# Editing a nanobody against a TerB family tellurite resistance protein

The target is a TerB family tellurite resistance protein from Chitinophagaceae.

Target sequence: MAKGKPAKNGYILLPSQKTGFPMYREKIRSADQALVHLAYHCCLKDGEMQAEELDLIAASFVAKGVNKDLDLKEEMKVYQSYANDLRDETTYLIFLISTISPKYKLALFAFCADIVYRNHQVTMGEEILLHKLAGLLYISETESTTLQRFIHEMYLVEKANQF

Starting nanobody, numbered sequentially rather than by an antibody scheme: QVQLVQSGGGLVQAGGSLRLSCAASVRDFSLMLLGWYRQAPGKQRELVADITVDGNTYYADSGKGRFTISRDNAKNTVYLQMNRLKPEDTAVYYCHALTIVEGGGEAWGQGTQVTVSS

In silico complex, binder last:
């Protein structure tokens, strides 16, 4: 006797208990890796960034000394290998932030926001990402709003080549 | 620093059950990523189960269908219910947390011995 629920869009929803572990748990071991993957997530979660913009982000990592022990091209390949399978972004961000263990939380938030706003058009998913990051980094709503407005206006000035 | 205090291990016959508990003394327990690891003699420590902040659970194949991880945020406690235990489940079990509080990082419980006799 079949008591299965009707298929919806060709899929049947299963119980919430899941098996296996997210790939990023095995691949990301250091603070520098976690920072690089957070930056890539800010760049790429909702699409692809132009190669020139990725080069600017890579140059920022070099200037900070992040690439001493990392192959940034390999870390990009690792990010791409799991990014489409992320299902719990909050858990992912907690994992990254706890691994980074930031001393300067506002600066880390500003770094992420800068990447998002350079992506030209901020998506709904990117707005949600920044909201989650602010909460997880203990950035007040007032601090977050003010900082994001500042970053956005500086980008618009850069784009327009005038105030 | 986060402190994780475990309880609940011991000796049990094959086919039996145990519940492991791990209590944390922290303000933001609900934002912690929690899991259980185990280490059998002569083997590497292995991840057994994870639970996310949203309550999603993940299990190693070795405990699939027999082990259940849960969290009680009101009591700052994570549990591992282990049913239909096998001698191969004999190990020291460790609770594990990743936290963003007080500089972030990783915390481990002290470990608890689980011994399953045939």
């Amino acid at each position: 006797m079949a008591k299965g629920k009707p298929a919806k869009n060709g899929y049947i929803l299963l119980p919430s208990q899941k098996t296996g572990f997210p790939m990023y748990r095995e691949k990301i071991r250091s603070a520098d890796q976690a920072l690089v993957h957070l930056a890539y997530h800010c760049c790429l979660k909702d699409g692809e960034m132009q190669a020139e913009e990725l080069d600017l982000i890579a140059a920022s990592f070099v200037a900070k000394g992040v690439n001493k022990d990392l192959d940034l091209k390999e870390e990009m390949k690792v990010y791409q290998s799991y990014a489409n399978d992320l299902r719990d972004e909050t858990t992912y961000l907690i994992f990254l932030i706890s691994t980074i263990s930031p001393k300067y939380k506002l600066a880390l938030f500003a770094f992420c926001a800068d990447i998002v706003y350079r992506n030209h058009q901020v998506t709904m998913g990117e707005e949600i990402l920044l909201h989650k990051l602010a909460g997880l980094l203990y950035i007040s709503e007032t601090e977050s709003t003010t900082l994001q407005r500042f970053i956005h206006e500086m980008y618009l000035v850069e784009k327009a080549n005038q105030f | 620093q986060v402190q994780l205090v475990q309880s609940g291990g011991g000796l049990v016959q094959a086919g039996g059950s145990l519940r492991l508990s791990c209590a944390a003394s922290v303000r933001d327990f609900s934002l912690m990523l929690l899991g259980w690891y185990r280490q059998a003699p002569g083997k590497q420590r292995e991840l057994v189960a994870d639970i996310t902040v949203d309550g999603n659970t993940y299990y190693a194949d070795s405990g699939k269908g027999r082990f259940t991880i849960s969290r009680d945020n009101a009591k700052n406690t994570v549990y591992l219910q282990m049913n239909r235990l096998k001698p191969e489940d004999t190990a020291v079990y460790y609770c594990h947390a990743l936290t963003i509080v007080e500089g972030g990082g990783e915390a481990w419980g002290q470990g608890t011995q689980v011994t399953v006799s045939s």

All structures and outcomes described here are computed predictions, plausible but not verified by measurement.

## Design 1: Ile100 to Gly

Changing Ile100 to Gly in the binder's CDR3 is disfavored by the calculation. The isoleucine lies against a largely hydrophobic target patch made of Ile94, Ile97, Ser98, Leu136 and Tyr138. With glycine, the model cannot place the binder reliably. Removing the side chain probably leaves this patch uncovered and loosens the loop. The starting nanobody remains the parent sequence, the one on which edits are made.

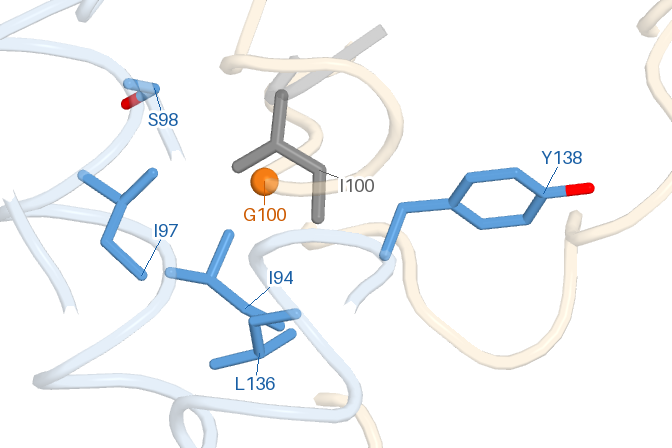
Binder Ile100 (gray) to Gly (orange), with target Ile94, Ile97, Ser98, Leu136 and Tyr138 in blue. Dashes in these pictures mark polar contacts in a single prediction; only those that persist from model to model count as bonds in the text.

## Design 2: Thr99 to Asn

Thr99 to Asn, also in CDR3, gives a large predicted loss. The threonine only grazes target Ser98, yet the variant has no dependable binding pose. So slight a contact does not explain the result. One possibility is that the β-branched threonine shapes the loop, positioning binder Leu98 and Ile100 against the target. Thr99 stays.

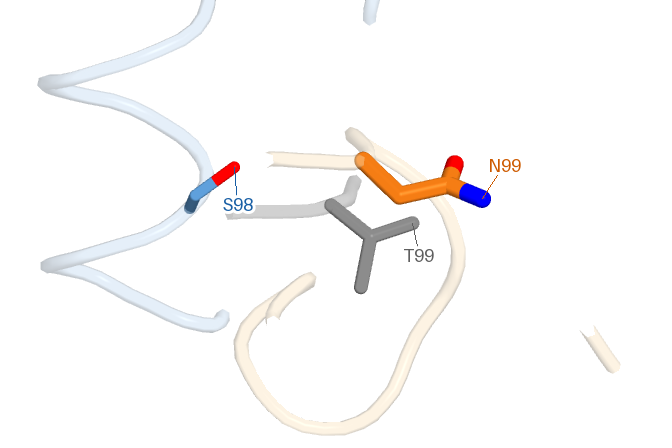
Binder Thr99 to Asn, beside target Ser98.

## Design 3: Ile100 to Val

Replacing Ile100 with Val is predicted to improve binding. Valine keeps the packing against target Ile94 and Ile97, gives up that against Ser98, Leu136 and Tyr138, and gains a backbone hydrogen bond to target Lys105. In CDR2, binder Thr57 loses its backbone hydrogen bond with target Lys18, and binder Tyr59 leaves target Gln17.

Unlike glycine, valine still offers a branched hydrophobic group, and its smaller size may let the backbone settle near Lys105. This design becomes the parent sequence.

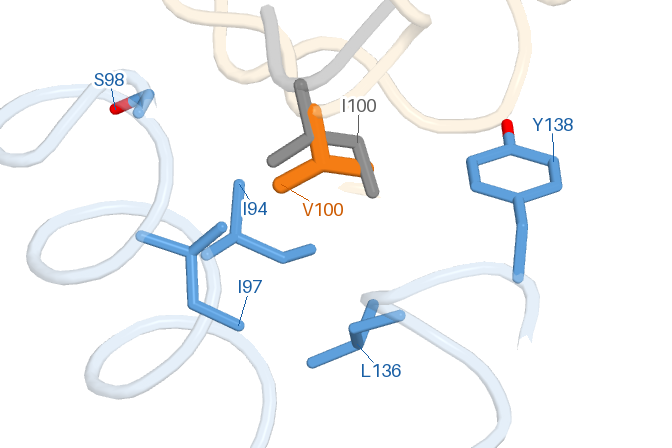
Binder Ile100 to Val, with target Ile94, Ile97, Ser98, Leu136 and Tyr138.

## Design 4: Thr99 to Gly

The calculation strongly disfavors Thr99 to Gly. The parent's threonine has only a marginal contact with target Ser98, but without it the binder's placement becomes uncertain. Both a larger polar side chain and the absence of one now fare badly, which supports a role for threonine in holding the shape of CDR3. The edit is dropped.

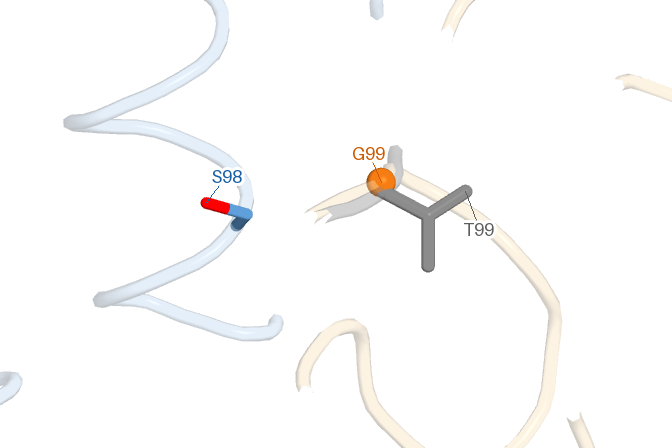
Binder Thr99 to Gly near target Ser98, with the variant laid onto the parent's pose.

## Design 5: Leu31 to Ile and Leu33 to Gln

Together, the CDR1 edits Leu31 to Ile and Leu33 to Gln are predicted to impair binding severely. In the parent, Leu31 brushes target Ile94 and Tyr138, while Leu33 rests on target Thr91, Ile94 and Phe95. No reliable complex emerges for the variant. A polar amide seems ill suited to that mostly nonpolar helix face, but the effects of the edits cannot be separated. Neither is kept.

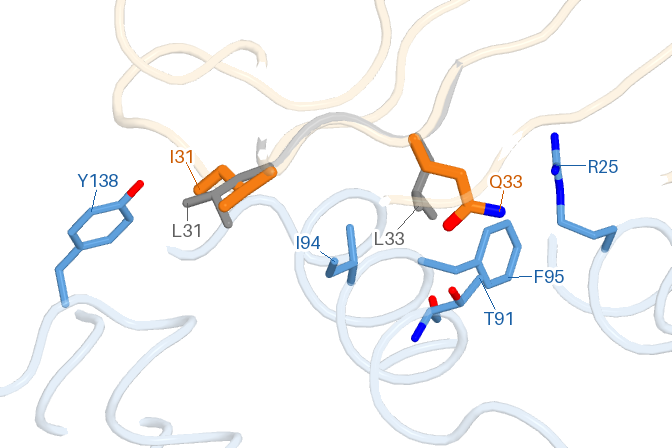
Binder Leu31 to Ile and Leu33 to Gln, laid onto the parent's pose, with target Arg25, Thr91, Ile94, Phe95 and Tyr138.

## Design 6: Val100 to Tyr

Val100 to Tyr brings a large predicted loss. Valine fits against target Ile94 and Ile97, with its backbone bonded to target Lys105, whereas the tyrosine variant cannot be positioned with confidence. The ring is probably too bulky. Read alongside glycine and isoleucine, this suggests that the site suits a compact hydrophobic side chain, and Val100 remains.

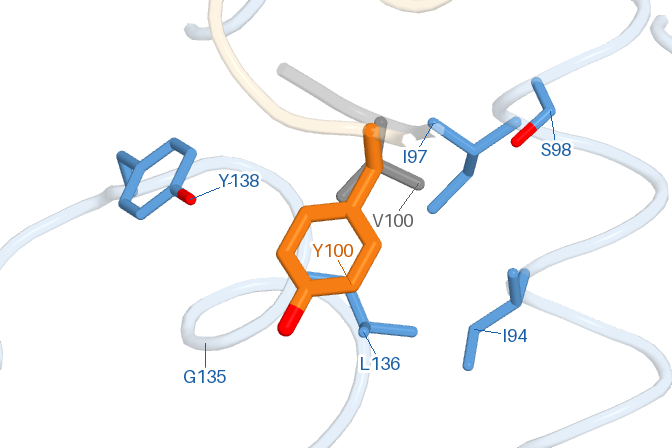
Binder Val100 to Tyr, with target Ile94, Ile97, Ser98, Gly135, Leu136 and Tyr138.

## Design 7: Val101 to Gly

Changing Val101 to Gly in CDR3 leaves predicted binding about the same. Valine lightly touches target Lys105 and Tyr138, and glycine retains a faint contact with Tyr138. The side chain appears to contribute little in this setting. The parent sequence keeps Val101.

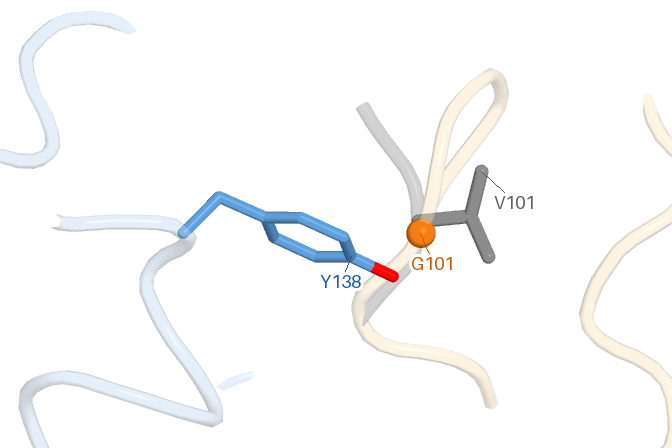
Binder Val101 to Gly, beside target Tyr138.

## Design 8: Val101 to Phe

Val101 to Phe is neither favored nor disfavored by the calculation. The phenylalanine only skims target Tyr138, so its extra bulk adds no real packing. Farther along CDR3, binder Gly103 and Gly105 gain backbone hydrogen bonds to target Ser101 and Ser98, respectively, without a net benefit. Binder position 101 seems tolerant of size, and the edit is not carried forward.

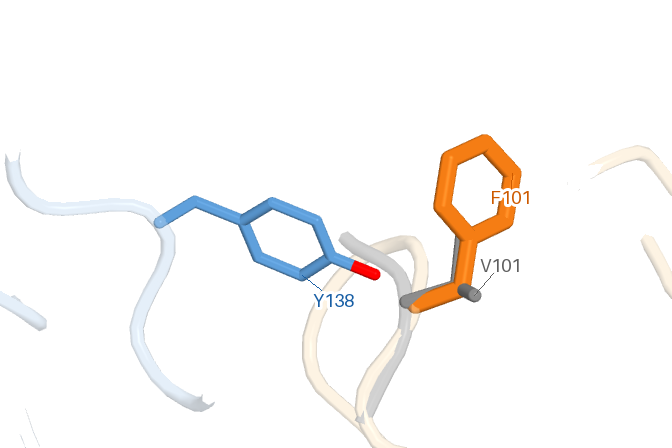
Binder Val101 to Phe, beside target Tyr138.

## Design 9: Leu31 to Phe and Thr99 to Ser

Pairing Leu31 to Phe with Thr99 to Ser is strongly disfavored by the calculation. Both original residues make only glancing contacts, Leu31 with target Ile94 and Tyr138 and Thr99 with target Ser98. These do not explain why the variant lacks a trustworthy pose. Serine keeps threonine's hydroxyl but loses its branching, while phenylalanine adds bulk to CDR1, and either could be responsible. Both edits are discarded.

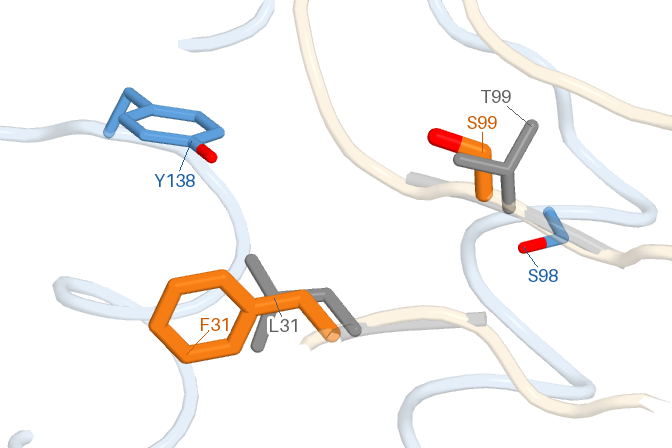
Binder Leu31 to Phe and Thr99 to Ser, with target Ser98 and Tyr138.

## Design 10: Leu33 to Gln and Tyr59 to Arg

Leu33 to Gln in CDR1, combined with Tyr59 to Arg in CDR2, produces a large predicted loss. Leu33 covers target Thr91, Ile94 and Phe95, whereas Tyr59 scarcely reaches target Gly20 and Phe21. The model finds no convincing arrangement for the variant. Suspicion falls on Gln33, which is shared with design 5, although it is isolated in neither case. The parent sequence is unchanged.

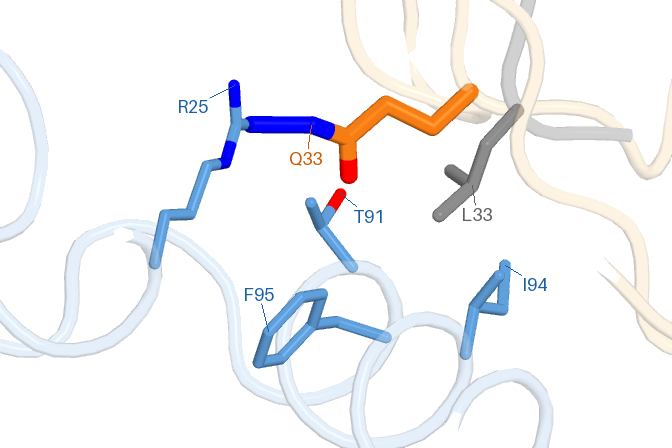
Binder Leu33 to Gln, with target Arg25, Thr91, Ile94 and Phe95.

## Design 11: Thr52 to Lys and Thr99 to His

Thr52 to Lys in CDR2 and Thr99 to His in CDR3 are jointly predicted to impair binding greatly. In the parent, Thr52 sits against target Thr91 and Thr99 just reaches target Ser98. The variant's pose is too uncertain to assign new contacts. A long lysine may fit poorly against the helix, but the earlier replacements of Thr99 suggest that histidine alone could account for the loss. Both threonines are retained.

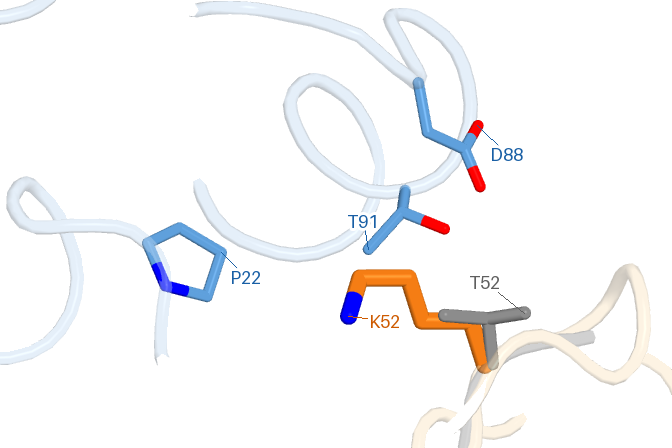
Binder Thr52 to Lys, laid onto the parent's pose, with target Pro22, Asp88 and Thr91.

## Design 12: Asp28 to Leu

Asp28 to Leu in CDR1 is a predicted loss. Aspartate forms a hydrogen bond with target Tyr138, and leucine replaces it with nonpolar packing on the same residue. A tyrosine offers both a ring and a hydroxyl, and from this position the polar interaction appears to be worth more. Asp28 stays.

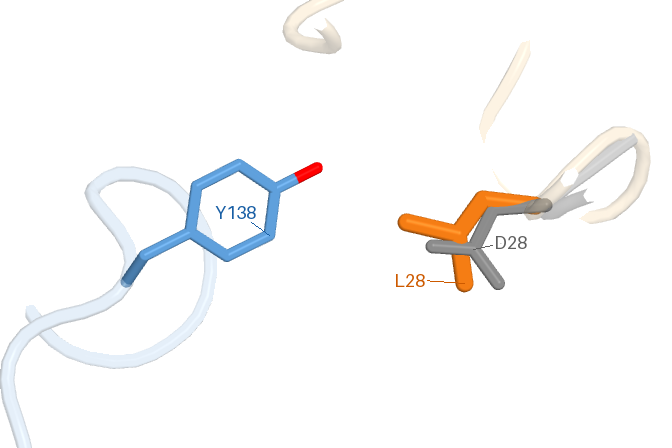
Binder Asp28 to Leu beside target Tyr138, with the parent laid onto the variant's pose.

## Design 13: Leu33 to Arg

The calculation heavily disfavors Leu33 to Arg. Leucine's packing on target Thr91, Ile94 and Phe95 gives way to a complex that cannot be modelled reliably. Here the edit stands alone, so the loss traces to binder position 33. Burying a long, charged side chain against this surface is probably costly, and nearby target Arg25 may add repulsion. The edit is set aside.

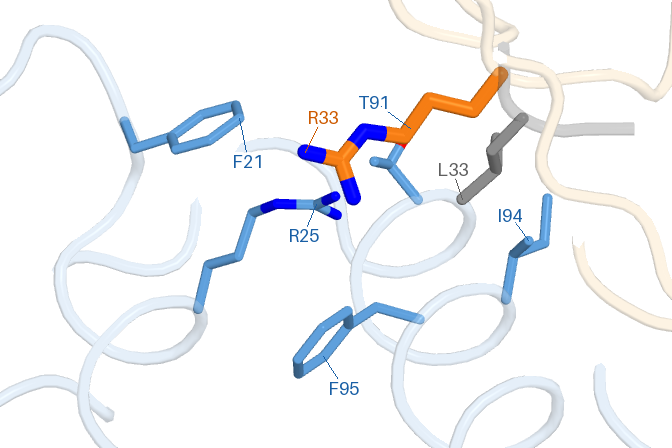
Binder Leu33 to Arg, with target Phe21, Arg25, Thr91, Ile94 and Phe95.

## Design 14: Leu98 to Thr

Changing Leu98 to Thr in CDR3 is predicted to weaken binding sharply. Leucine lies against target Phe95 and Ser98, and the threonine variant has no well-defined placement. Being shorter and more polar, threonine probably cannot cover the phenylalanine ring as leucine does. The parent sequence keeps Leu98.

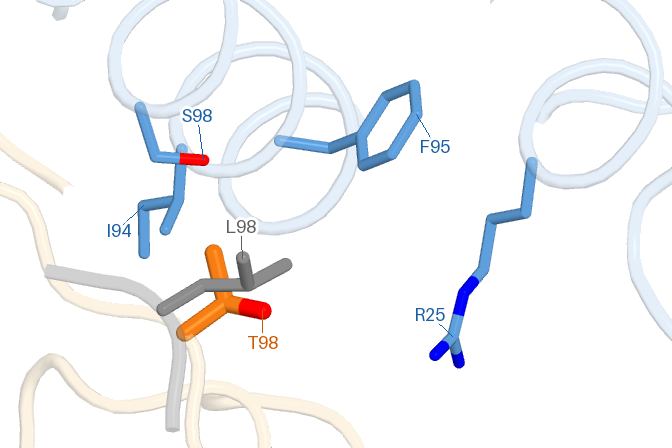
Binder Leu98 to Thr, with target Arg25, Ile94, Phe95 and Ser98.

## Design 15: Asp54 to Asn

Asp54 to Asn in CDR2 yields a predicted gain. The aspartate holds a negative charge close to target Asp88. Asparagine, similar in size but neutral and able to donate a hydrogen bond, now bonds to Asp88 and packs against it. Turning repulsion into attraction is the likely benefit.

Elsewhere, binder Asp28 gains packing on target Tyr138, binder Leu31 meets target Leu136, and binder Gly103 makes a backbone hydrogen bond to target Ser101. Binder Ala60 loses its contact with target Phe21. Asn54 joins Val100 in the parent sequence.

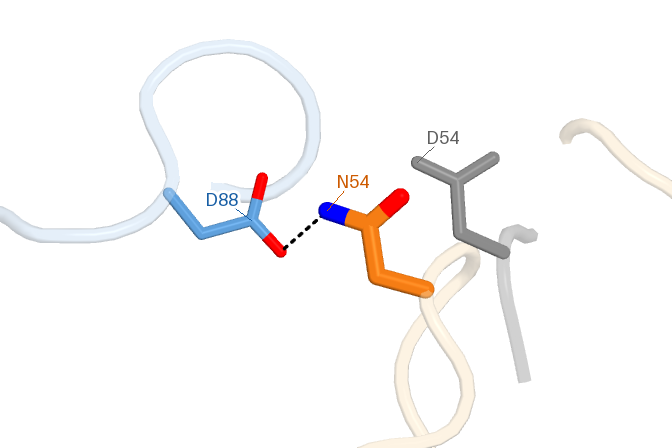
Binder Asp54 to Asn, beside target Asp88.

## Design 16: Val101 to Gly

Val101 to Gly, now made on the parent carrying Asn54, is favored by the calculation. Valine grazes target Tyr138, and glycine grazes both Tyr138 and Lys105. Neighboring binder Val100 gains packing against target Leu136, while binder Gly103 loses its hydrogen bond to target Ser101.

A more flexible backbone may help Val100 settle into its patch. The same edit is neutral in design 7, so its value appears to depend on the rest of the binder. Gly101 is carried forward.

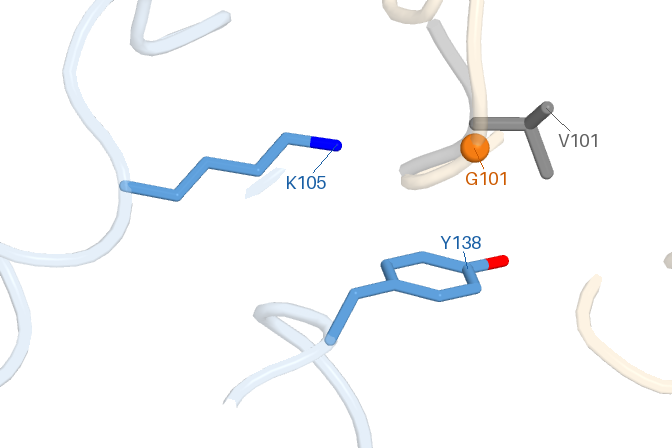
Binder Val101 to Gly near target Lys105 and Tyr138, with the parent laid onto the variant's pose.

## Design 17: Leu31 to Tyr

Leu31 to Tyr in CDR1 causes a large predicted loss. Leucine now rests on target Leu136, but tyrosine gives up that contact and only brushes target Ile94. The binder shifts on the target, and its Ala60 regains contact with target Phe21. The larger, more polar ring probably does not fit where leucine does. Leu31 is retained.

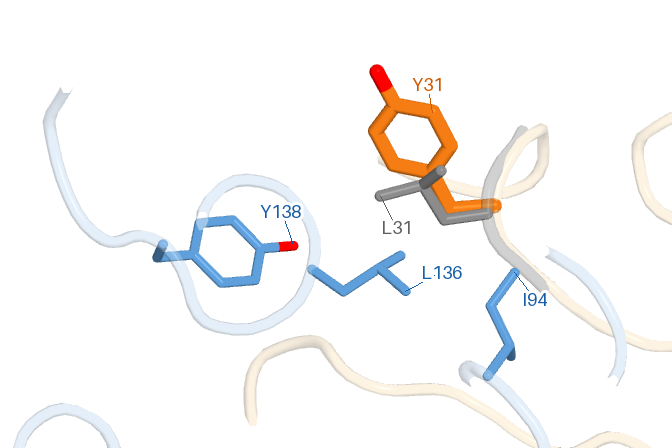
Binder Leu31 to Tyr, with target Ile94, Leu136 and Tyr138.

## Design 18: Leu33 to Ile and Thr52 to Asp

Leu33 to Ile and Thr52 to Asp together are predicted to improve binding. Isoleucine preserves the packing on target Thr91, Ile94 and Phe95, and it keeps the hydrophobic character that glutamine and arginine lack. Aspartate maintains threonine's contact with target Thr91 but brings a like charge near target Asp88.

These contacts do not explain the gain, and neither edit can be credited alone. Both enter the parent sequence.

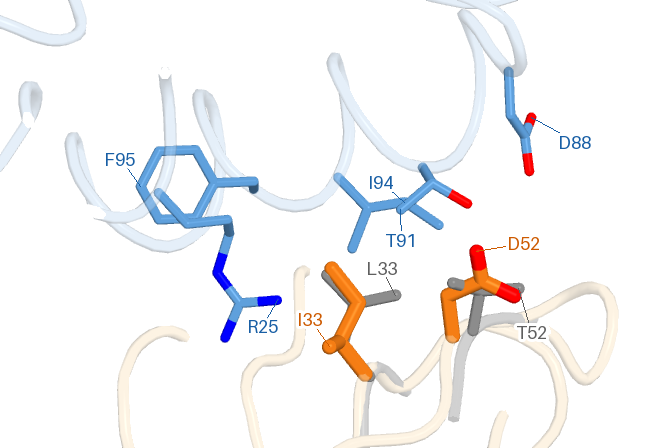
Binder Leu33 to Ile and Thr52 to Asp, with target Arg25, Asp88, Thr91, Ile94 and Phe95.

## The resulting nanobody

Design 18 is the best overall, with a confidently modelled interface and a large predicted gain over the start. It carries Leu33 to Ile, Thr52 to Asp, Asp54 to Asn, Ile100 to Val and Val101 to Gly.

Final sequence: QVQLVQSGGGLVQAGGSLRLSCAASVRDFSLMILGWYRQAPGKQRELVADIDVNGNTYYADSGKGRFTISRDNAKNTVYLQMNRLKPEDTAVYYCHALTVGEGGGEAWGQGTQVTVSS

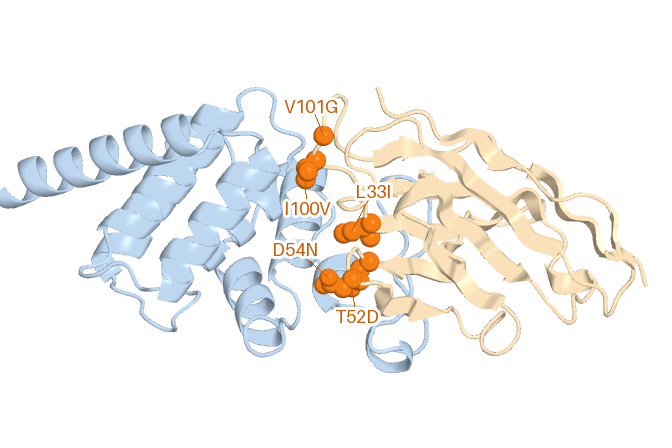
The final complex, with the target in pale blue, the binder in pale orange and side chains that differ from the start as orange spheres.

## What this target wants from a binder

The predictions favor aliphatic side chains against the target helix bearing Thr91, Ile94, Phe95 and Ile97, and against nearby Leu136. The binder supplies these with Leu31, Ile or Leu at 33, Val53, Leu98 and a compact Val100.

Around this core, they favor hydrogen-bonding partners: binder Asp28 for target Tyr138, and neutral Asn54 for target Asp88. Binder Asp50 forms a salt bridge with target Arg25, and binder Tyr58 covers target Gly20 to Pro22. In the final model, framework residues Tyr37, Gln44, Arg45, Leu47 and Trp108, with CDR3 Glu106, engage the target loop from Tyr11 to Leu14, while binder Asp61 pairs with target Lys18. These framework positions, like Asp50, Val53, Tyr58 and Glu106, are untested by edits.

On the binder, the calculations argue against Gly or Tyr at 100, Tyr at 31, Thr at 98, Leu at 28, and Arg or probably Gln at 33. They also favor keeping Thr99, despite its slight contact with the target. Position 101 is more forgiving, with glycine preferred only once Asn54 is present.